# A helical minibinder against an archaeal homeodomain-type protein

How can a small helical protein cover greasy side chains while also satisfying the charges beside them? That was the problem posed by our target, an archaeal phBC6A51-type homeodomain-containing protein, whose surface mixes aromatic and aliphatic residues with many carboxylates.

The target sequence: MEPKDEVNKVEEWIEENPLARVLLEKSGLDKGVLKTLLLYYWSEDVTFEGLAQRLDLKKPGAWKRWRKGLDTIIQSFYTIELAVYSGILDAETAKLLAEDLQDYVELTEEEGDLEAIRDRLEKRMVELKGQGF

The starting binder, 84 residues long: MAEYFARNLELIRLEHAFGEADDAELSRLIKRFFRVGRRVYALKRRVEREGTGREEYEAALAEWDSLYEQILALAKEIAEELAQ

Here is the predicted structure of the unmutated complex.
Amino acid sequence: MEPKDEVNKVEEWIEENPLARVLLEKSGLDKGVLKTLLLYYWSEDVTFEGLAQRLDLKKPGAWKRWRKGLDTIIQSFYTIELAVYSGILDAETAKLLAEDLQDYVELTEEEGDLEAIRDRLEKRMVELKGQGF
Amino acid sequence: MAEYFARNLELIRLEHAFGEADDAELSRLIKRFFRVGRRVYALKRRVEREGTGREEYEAALAEWDSLYEQILALAKEIAEELAQ
């Protein structure tokens, strides 16, 4: 696949995926950082030099953007763990989060009852928008 | 699947440590590791929910374990080269 086609595929996924847009908006990632991560991880052959080419950046700049994205993901894991361990996040809320994560994995791998999974996630998006989360 | 999450975090940290080396083989193995790991997780849930797919799950798990070992071995080799 040509580098330009890879960039277009990532941009289309971000723009045409309502769940992705809601999660991005509520996350600690910005669109540029998310694009960087997807370009890097969606192709086995993309190195940081290749990533820089796709982003029209110098290699250190591409690496720094990628690292910012990974740092954000790692910090988010620890933030959730701390919230659960401290009791700020109760067991039922933690269970619902775990179920959402399982649904995301099954949707991505096209396993399980995809229509039921999409229905649950769509209802979740409506609730998140209605509650301001 | 506590081991699943521990390995994923370990390998994310490994990418942090070796990212500047920009080693193409290490990068490719880690990306494949994450992809196979997602499949392992999904298949495990299918086995638990439906009682089917155990052979597919065990094959994916074996590939995932093999990738883990290959990644650790390559990272050690790269670290030794950088120390020269």
């Amino acid at each position: 696949m040509e580098p330009k086609d890879e960039v277009n595929k990532v941009e289309e996924w971000i723009e045409e995926n309502p769940l992705a847009r809601v999660l991005l908006e509520k996350s600690g990632l910005d669109k540029g950082v998310l694009k960087t991560l997807l370009l890097y991880y969606w192709s086995e052959d993309v190195t940081f030099e290749g990533l820089a080419q796709r982003l029209d950046l110098k290699k250190p700049g591409a690496w720094k953007r990628w690292r910012k994205g990974l740092d954000t993901i790692i910090q988010s894991f620890y933030t959730i763990e701390l919230a659960v361990y401290s009791g700020i996040l109760d067991a039922e809320t933690a269970k619902l989060l775990a179920e959402d994560l399982q649904d995301y994995v099954e949707l991505t791998e096209e396993e399980g009852d995809l229509e039921a999974i999409r229905d649950r996630l769509e209802k979740r998006m409506v609730e998140l928008k209605g509650q301001g989360f | 699947m506590a081991e699943y999450f521990a390995r994923n975090l370990e390998l994310i940290r490994l990418e942090h440590a070796f990212g500047e080396a920009d080693d193409a083989e290490l990068s490719r193995l880690i990306k494949r590791f994450f992809r196979v790991g997602r499949r392992v997780y999904a298949l495990k849930r299918r086995v638990e929910r439906e009682g089917t797919g155990r052979e597919e799950y065990e094959a994916a798990l074996a590939e995932w374990d093999s990738l883990y070992e290959q990644i650790l071995a390559l990272a050690k080799e790269i670290a030794e080269e950088l120390a020269q």

Every structure and binding effect here was computed, and nothing was measured. Each step mutated the running best and was compared with it. Mutations always refer to the binder.

## The polar edges of the site

We began with R13→M in helix 1 and R32→E in helix 2, which were predicted to destabilize the complex. Binder R13 had hydrogen-bonded to target Y78, something methionine cannot readily do, and R32 had grazed target E44, which a glutamate might repel. The mutant could not be placed with confidence, so these explanations remained tentative.

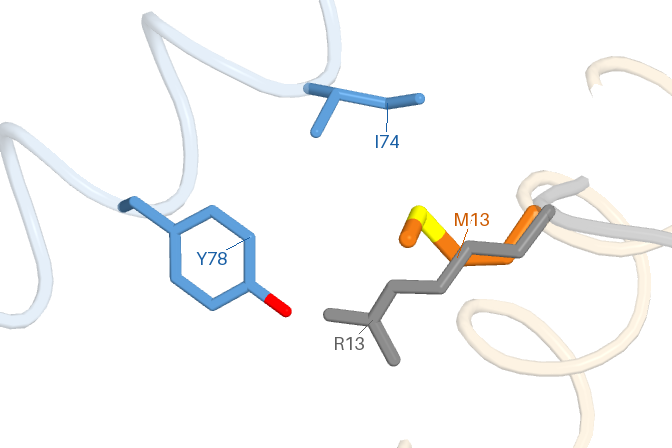
R13→M near target I74 and Y78, with the old side chain gray, the new one orange and target residues blue. Only one of the repeated predictions is pictured each time, with dashes for its possible hydrogen bonds; the text counts only contacts that most of the models share.

Next came R35→N and R39→K in helix 2, with no appreciable change in predicted stability. The arginines had formed salt bridges to target E44 and E111, whereas their replacements only brushed the acidic surface. Those bridges seemed dispensable, though the running best stayed as it was.

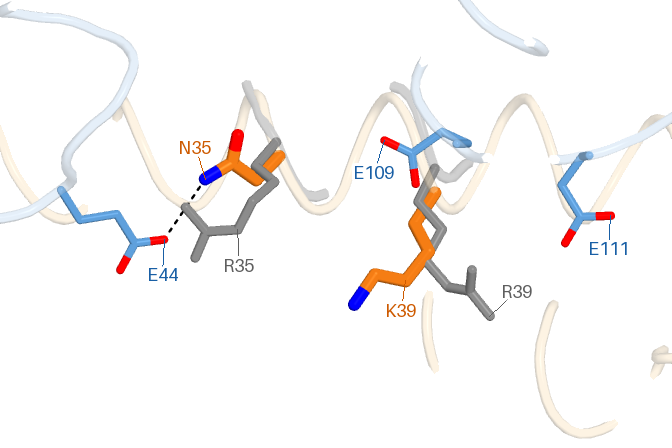
R35→N and R39→K with target E44, E109 and E111.

E15→A in helix 1 and R49→N in helix 2 were predicted to destabilize the complex. Binder E15 had hydrogen-bonded to target Y41 and lain against Y41 and W66, while R49 had no lasting contact. Shortening residue 15 was the likelier cause, but again no reliable pose emerged.

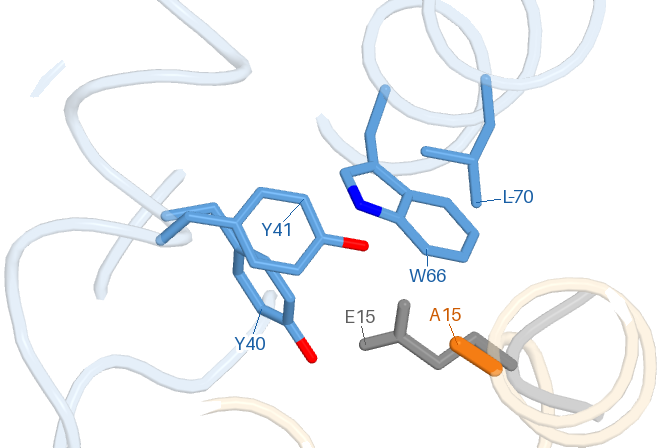
E15→A with target Y40, Y41, W66 and L70.

## The aromatic and aliphatic face

In step four, E15→H and H16→Y were predicted to stabilize the complex. Binder H15 kept the hydrogen bond to target Y41 and the packing on Y41 and W66, and added Y40. Binder Y16 traded histidine's hydrogen bond to target D71 for one to R67, leaving W66 and reaching I74. Rings with polar edges plausibly suited this mixed surface, although neither mutation was tested alone. Both entered the running best.

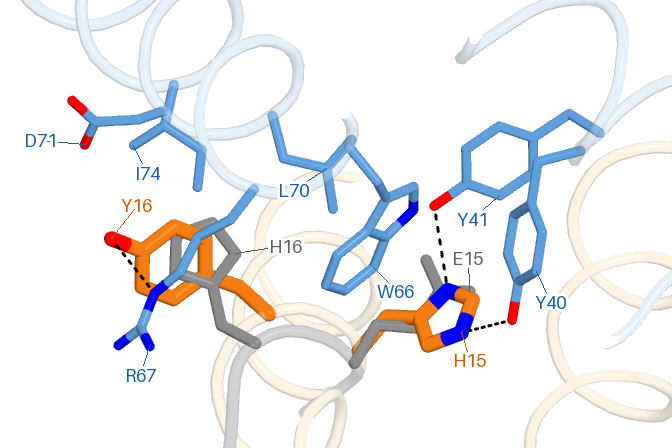
H16→Y and E15→H with target Y40, Y41, W66, R67, L70, D71 and I74.

A large predicted destabilization followed Y16→E and R46→N. Binder E16 gained a salt bridge to target R67, but gave up the packing on L70 and I74 and put a negative charge near D71. In helix 2, N46 lost the bridge to target E111. One new ion pair apparently could not repay all that.

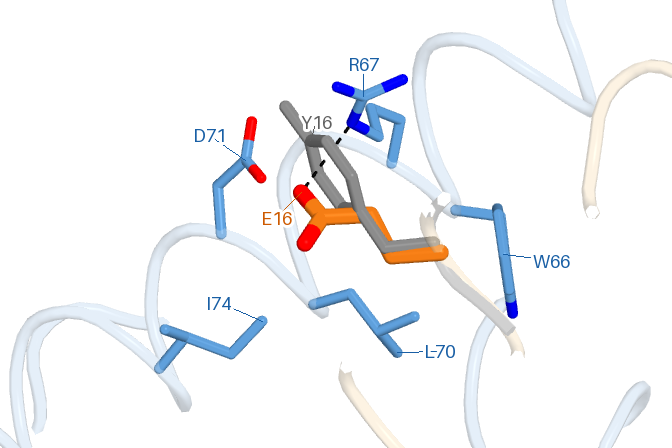
Y16→E with target W66, R67, L70, D71 and I74.

I12→L in helix 1 and Y41→L in helix 2 were predicted to stabilize the complex. Binder I12 had rested on target I74, whereas leucine, branching farther from the backbone, also reached L70 and I73. Binder L41 kept target V105 but lost Q102. Fuller hydrophobic packing at position 12 was a reasonable explanation, and the pair was carried forward together.

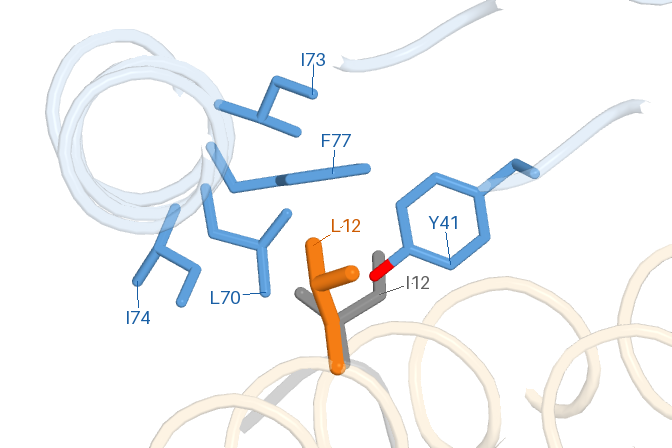
I12→L with target Y41, L70, I73, I74 and F77.

## Helix 2 and the target's acidic patches

With K31→I and R39→K, the prediction was a destabilized complex. Binder K31 had hydrogen-bonded to the backbone of target Y40, S43 and V46. Isoleucine still lay against target Y40 and Y41, but its side chain had no donor to offer. K39 again lost the E111 bridge; since that had been tolerated earlier, suspicion fell on position 31.

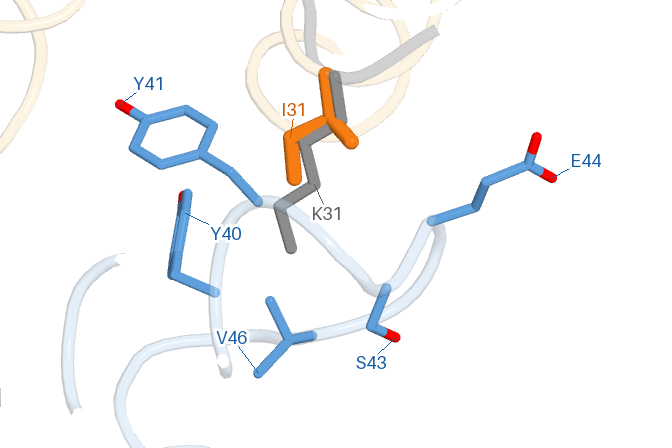
K31→I with target Y40, Y41, S43, E44 and V46.

R35→V and R39→I were also predicted to destabilize the complex. The bridges to target E44 and E111 disappeared, as did one from binder R32 to E44. Polar replacements at these positions had been tolerated, so perhaps the trouble was greasy, β-branched residues facing carboxylates.

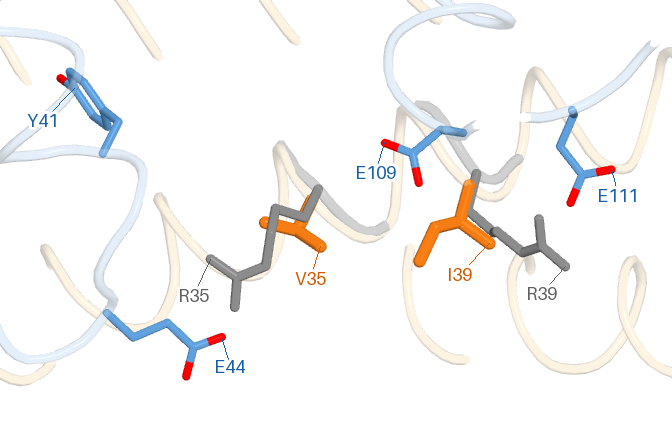
R35→V and R39→I with target Y41, E44, E109 and E111.

Step nine, R38→L with A42→N, gave a predicted destabilization. Leucine retained the arginine's packing on target V105 and E109, without its positive charge. Binder N42 left target E111 but reached V105 and E106, hydrogen-bonding to the V105 backbone. Binder R45 gained a salt bridge while R32 and R39 lost theirs, so the contacts singled out neither mutation.

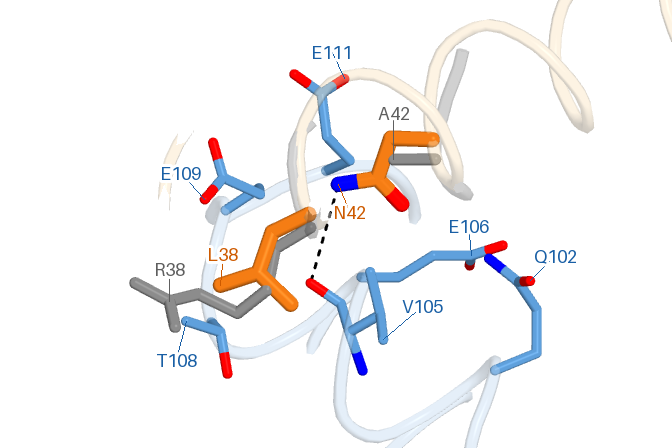
A42→N and R38→L with target Q102, V105, E106, T108, E109 and E111.

R13→F and R35→W were predicted to destabilize the complex. Binder F13 exchanged a hydrogen bond to target Y78 for packing on F77, and W35 lay on target S43 and E44 without a salt bridge. The whole binder shifted, with its F5 leaving target F77 and its L9 leaving I74 and Y78. The added bulk may have disturbed the fit.

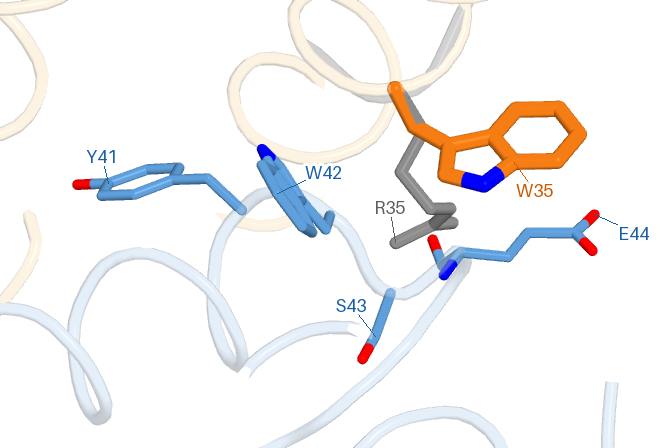
R35→W with target Y41, W42, S43 and E44, the old binder laid onto the new pose.

The pair L41→Y and R46→Y likewise brought a predicted destabilization. The restored tyrosine at binder position 41 hydrogen-bonded to target Q102, but Y46 made no steady contact, and both positions 39 and 46 lost their bridges to target E111. Leaving that glutamate without a partner may have outweighed the new bond.

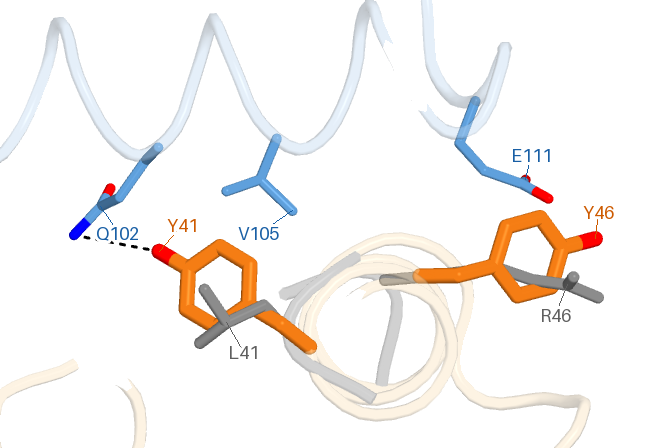
L41→Y and R46→Y with target Q102, V105 and E111.

F34→Y and L41→P were predicted to destabilize the complex greatly. Binder Y34 sat on target Y41 as phenylalanine had. Proline, however, lost target V105 and only skimmed Q102, while neighbouring binder residues lost contacts with E109 and E111. Lacking a backbone NH, proline probably distorted helix 2.

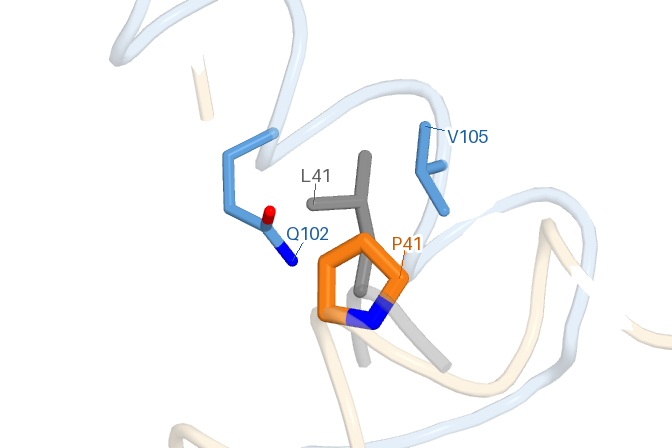
L41→P with target Q102 and V105.

## Helix 1 and its neighbours across the interface

For Y16→M with R35→W, the predicted destabilization was severe. Methionine still touched target R67, L70 and D71 but lost the hydrogen bond to R67, and binder L12 slipped off target I73. W35 found no steady partner. R35→W had featured in a milder loss earlier, hinting that the tyrosine at 16 mattered.

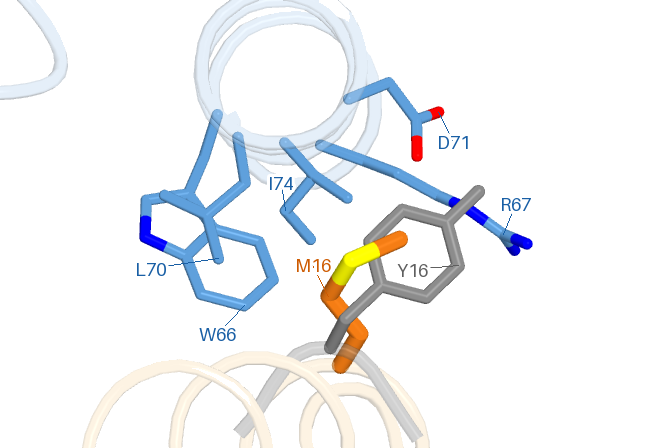
Y16→M with target W66, R67, L70, D71 and I74.

L9→G and R39→K left predicted stability essentially unchanged, and were not kept. Glycine gave up all of leucine's packing on target I74, F77 and Y78, and K39 once more lost the E111 bridge. The contacts did not explain why this cost so little.

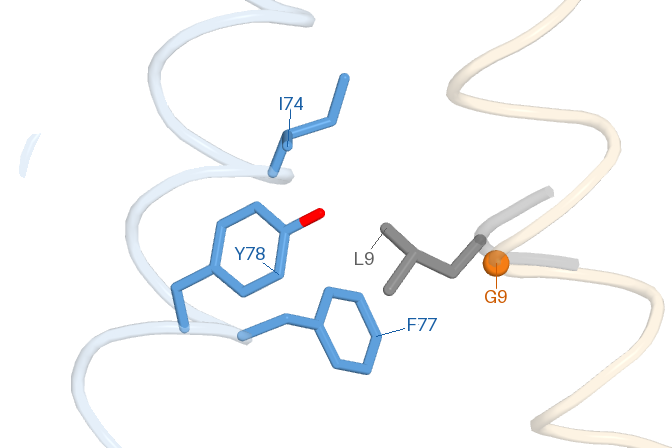
L9→G with target I74, F77 and Y78.

L9→F and A42→V were predicted to stabilize the complex. Binder F9 met the same target residues as leucine, now with a ring beside F77 and Y78. In helix 2, V42 kept alanine's contacts with target E109 and E111 and added V105 and E106. Either could have improved the fit, and both joined the running best.

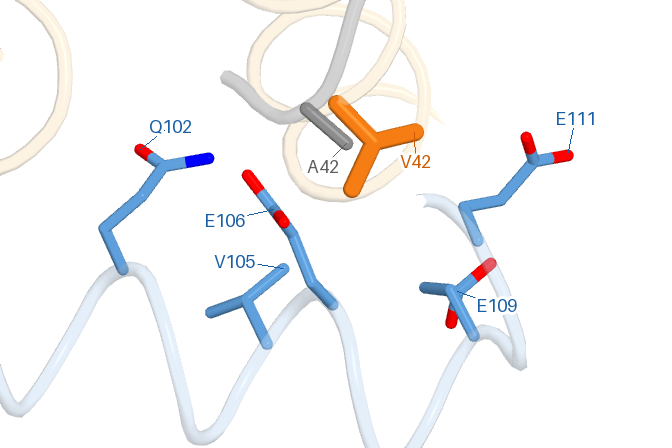
A42→V with target Q102, V105, E106, E109 and E111.

G19→S and K44→W made no clear difference to predicted stability and were left behind. Where glycine had hardly touched, binder S19 packed on target F48 and W66 and hydrogen-bonded to W63. Binder W44, replacing a lysine with no steady contact, just grazed target Q102. Contacts lost by binder M1 and V42 may have offset the gains.

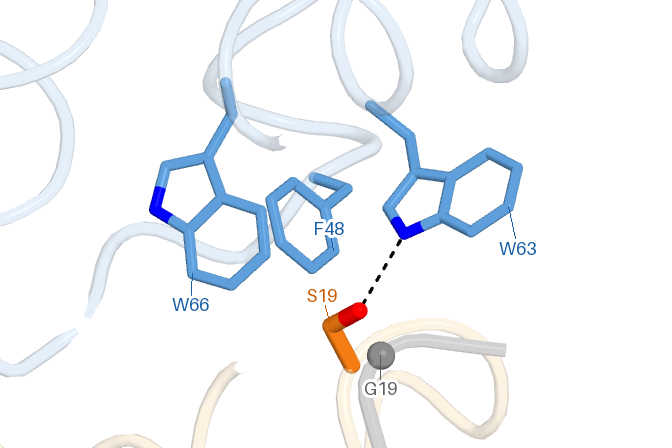
G19→S with target F48, W63 and W66.

## The whole interface

The best design overall came from step fifteen and carried L9→F, I12→L, E15→H, H16→Y, Y41→L and A42→V. It was predicted to form a far more stable complex than the starting binder, with a confidently modelled interface.

Its sequence: MAEYFARNFELLRLHYAFGEADDAELSRLIKRFFRVGRRVLVLKRRVEREGTGREEYEAALAEWDSLYEQILALAKEIAEELAQ

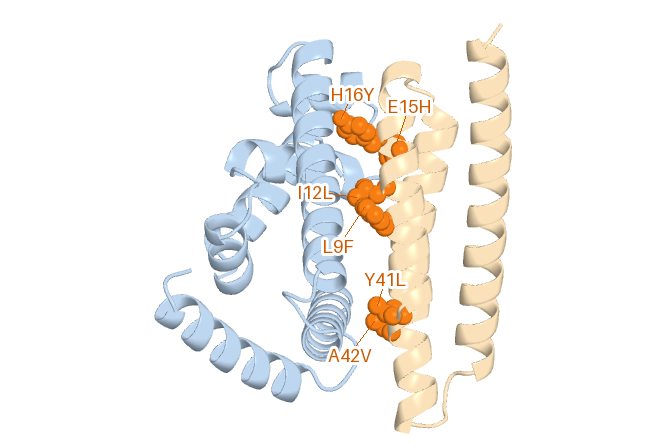
The final complex, with the target pale blue, the binder pale orange and side chains that differ from the start as orange spheres.

What did this target want? Because mutations came in pairs, the individual preferences were inferences. On binder helix 1, the predictions favored leucine at 12 against target L70, I73 and I74, histidine at 15 against Y40, Y41 and W66, and tyrosine at 16 across R67, L70 and D71. Phenylalanine fitted at 9, although that position also tolerated glycine.

On binder helix 2, they favored lysine at 31 to reach the target backbone, and leucine at 41 and valine at 42 near target V105. Arginines at 38 and 46 suited target E109 and E111, while 35 and 39 accepted other polar residues.

The predictions argued against a carboxylate at 16 beside target D71, hydrophobic replacements for the basic residues facing the acidic patches, and proline within helix 2.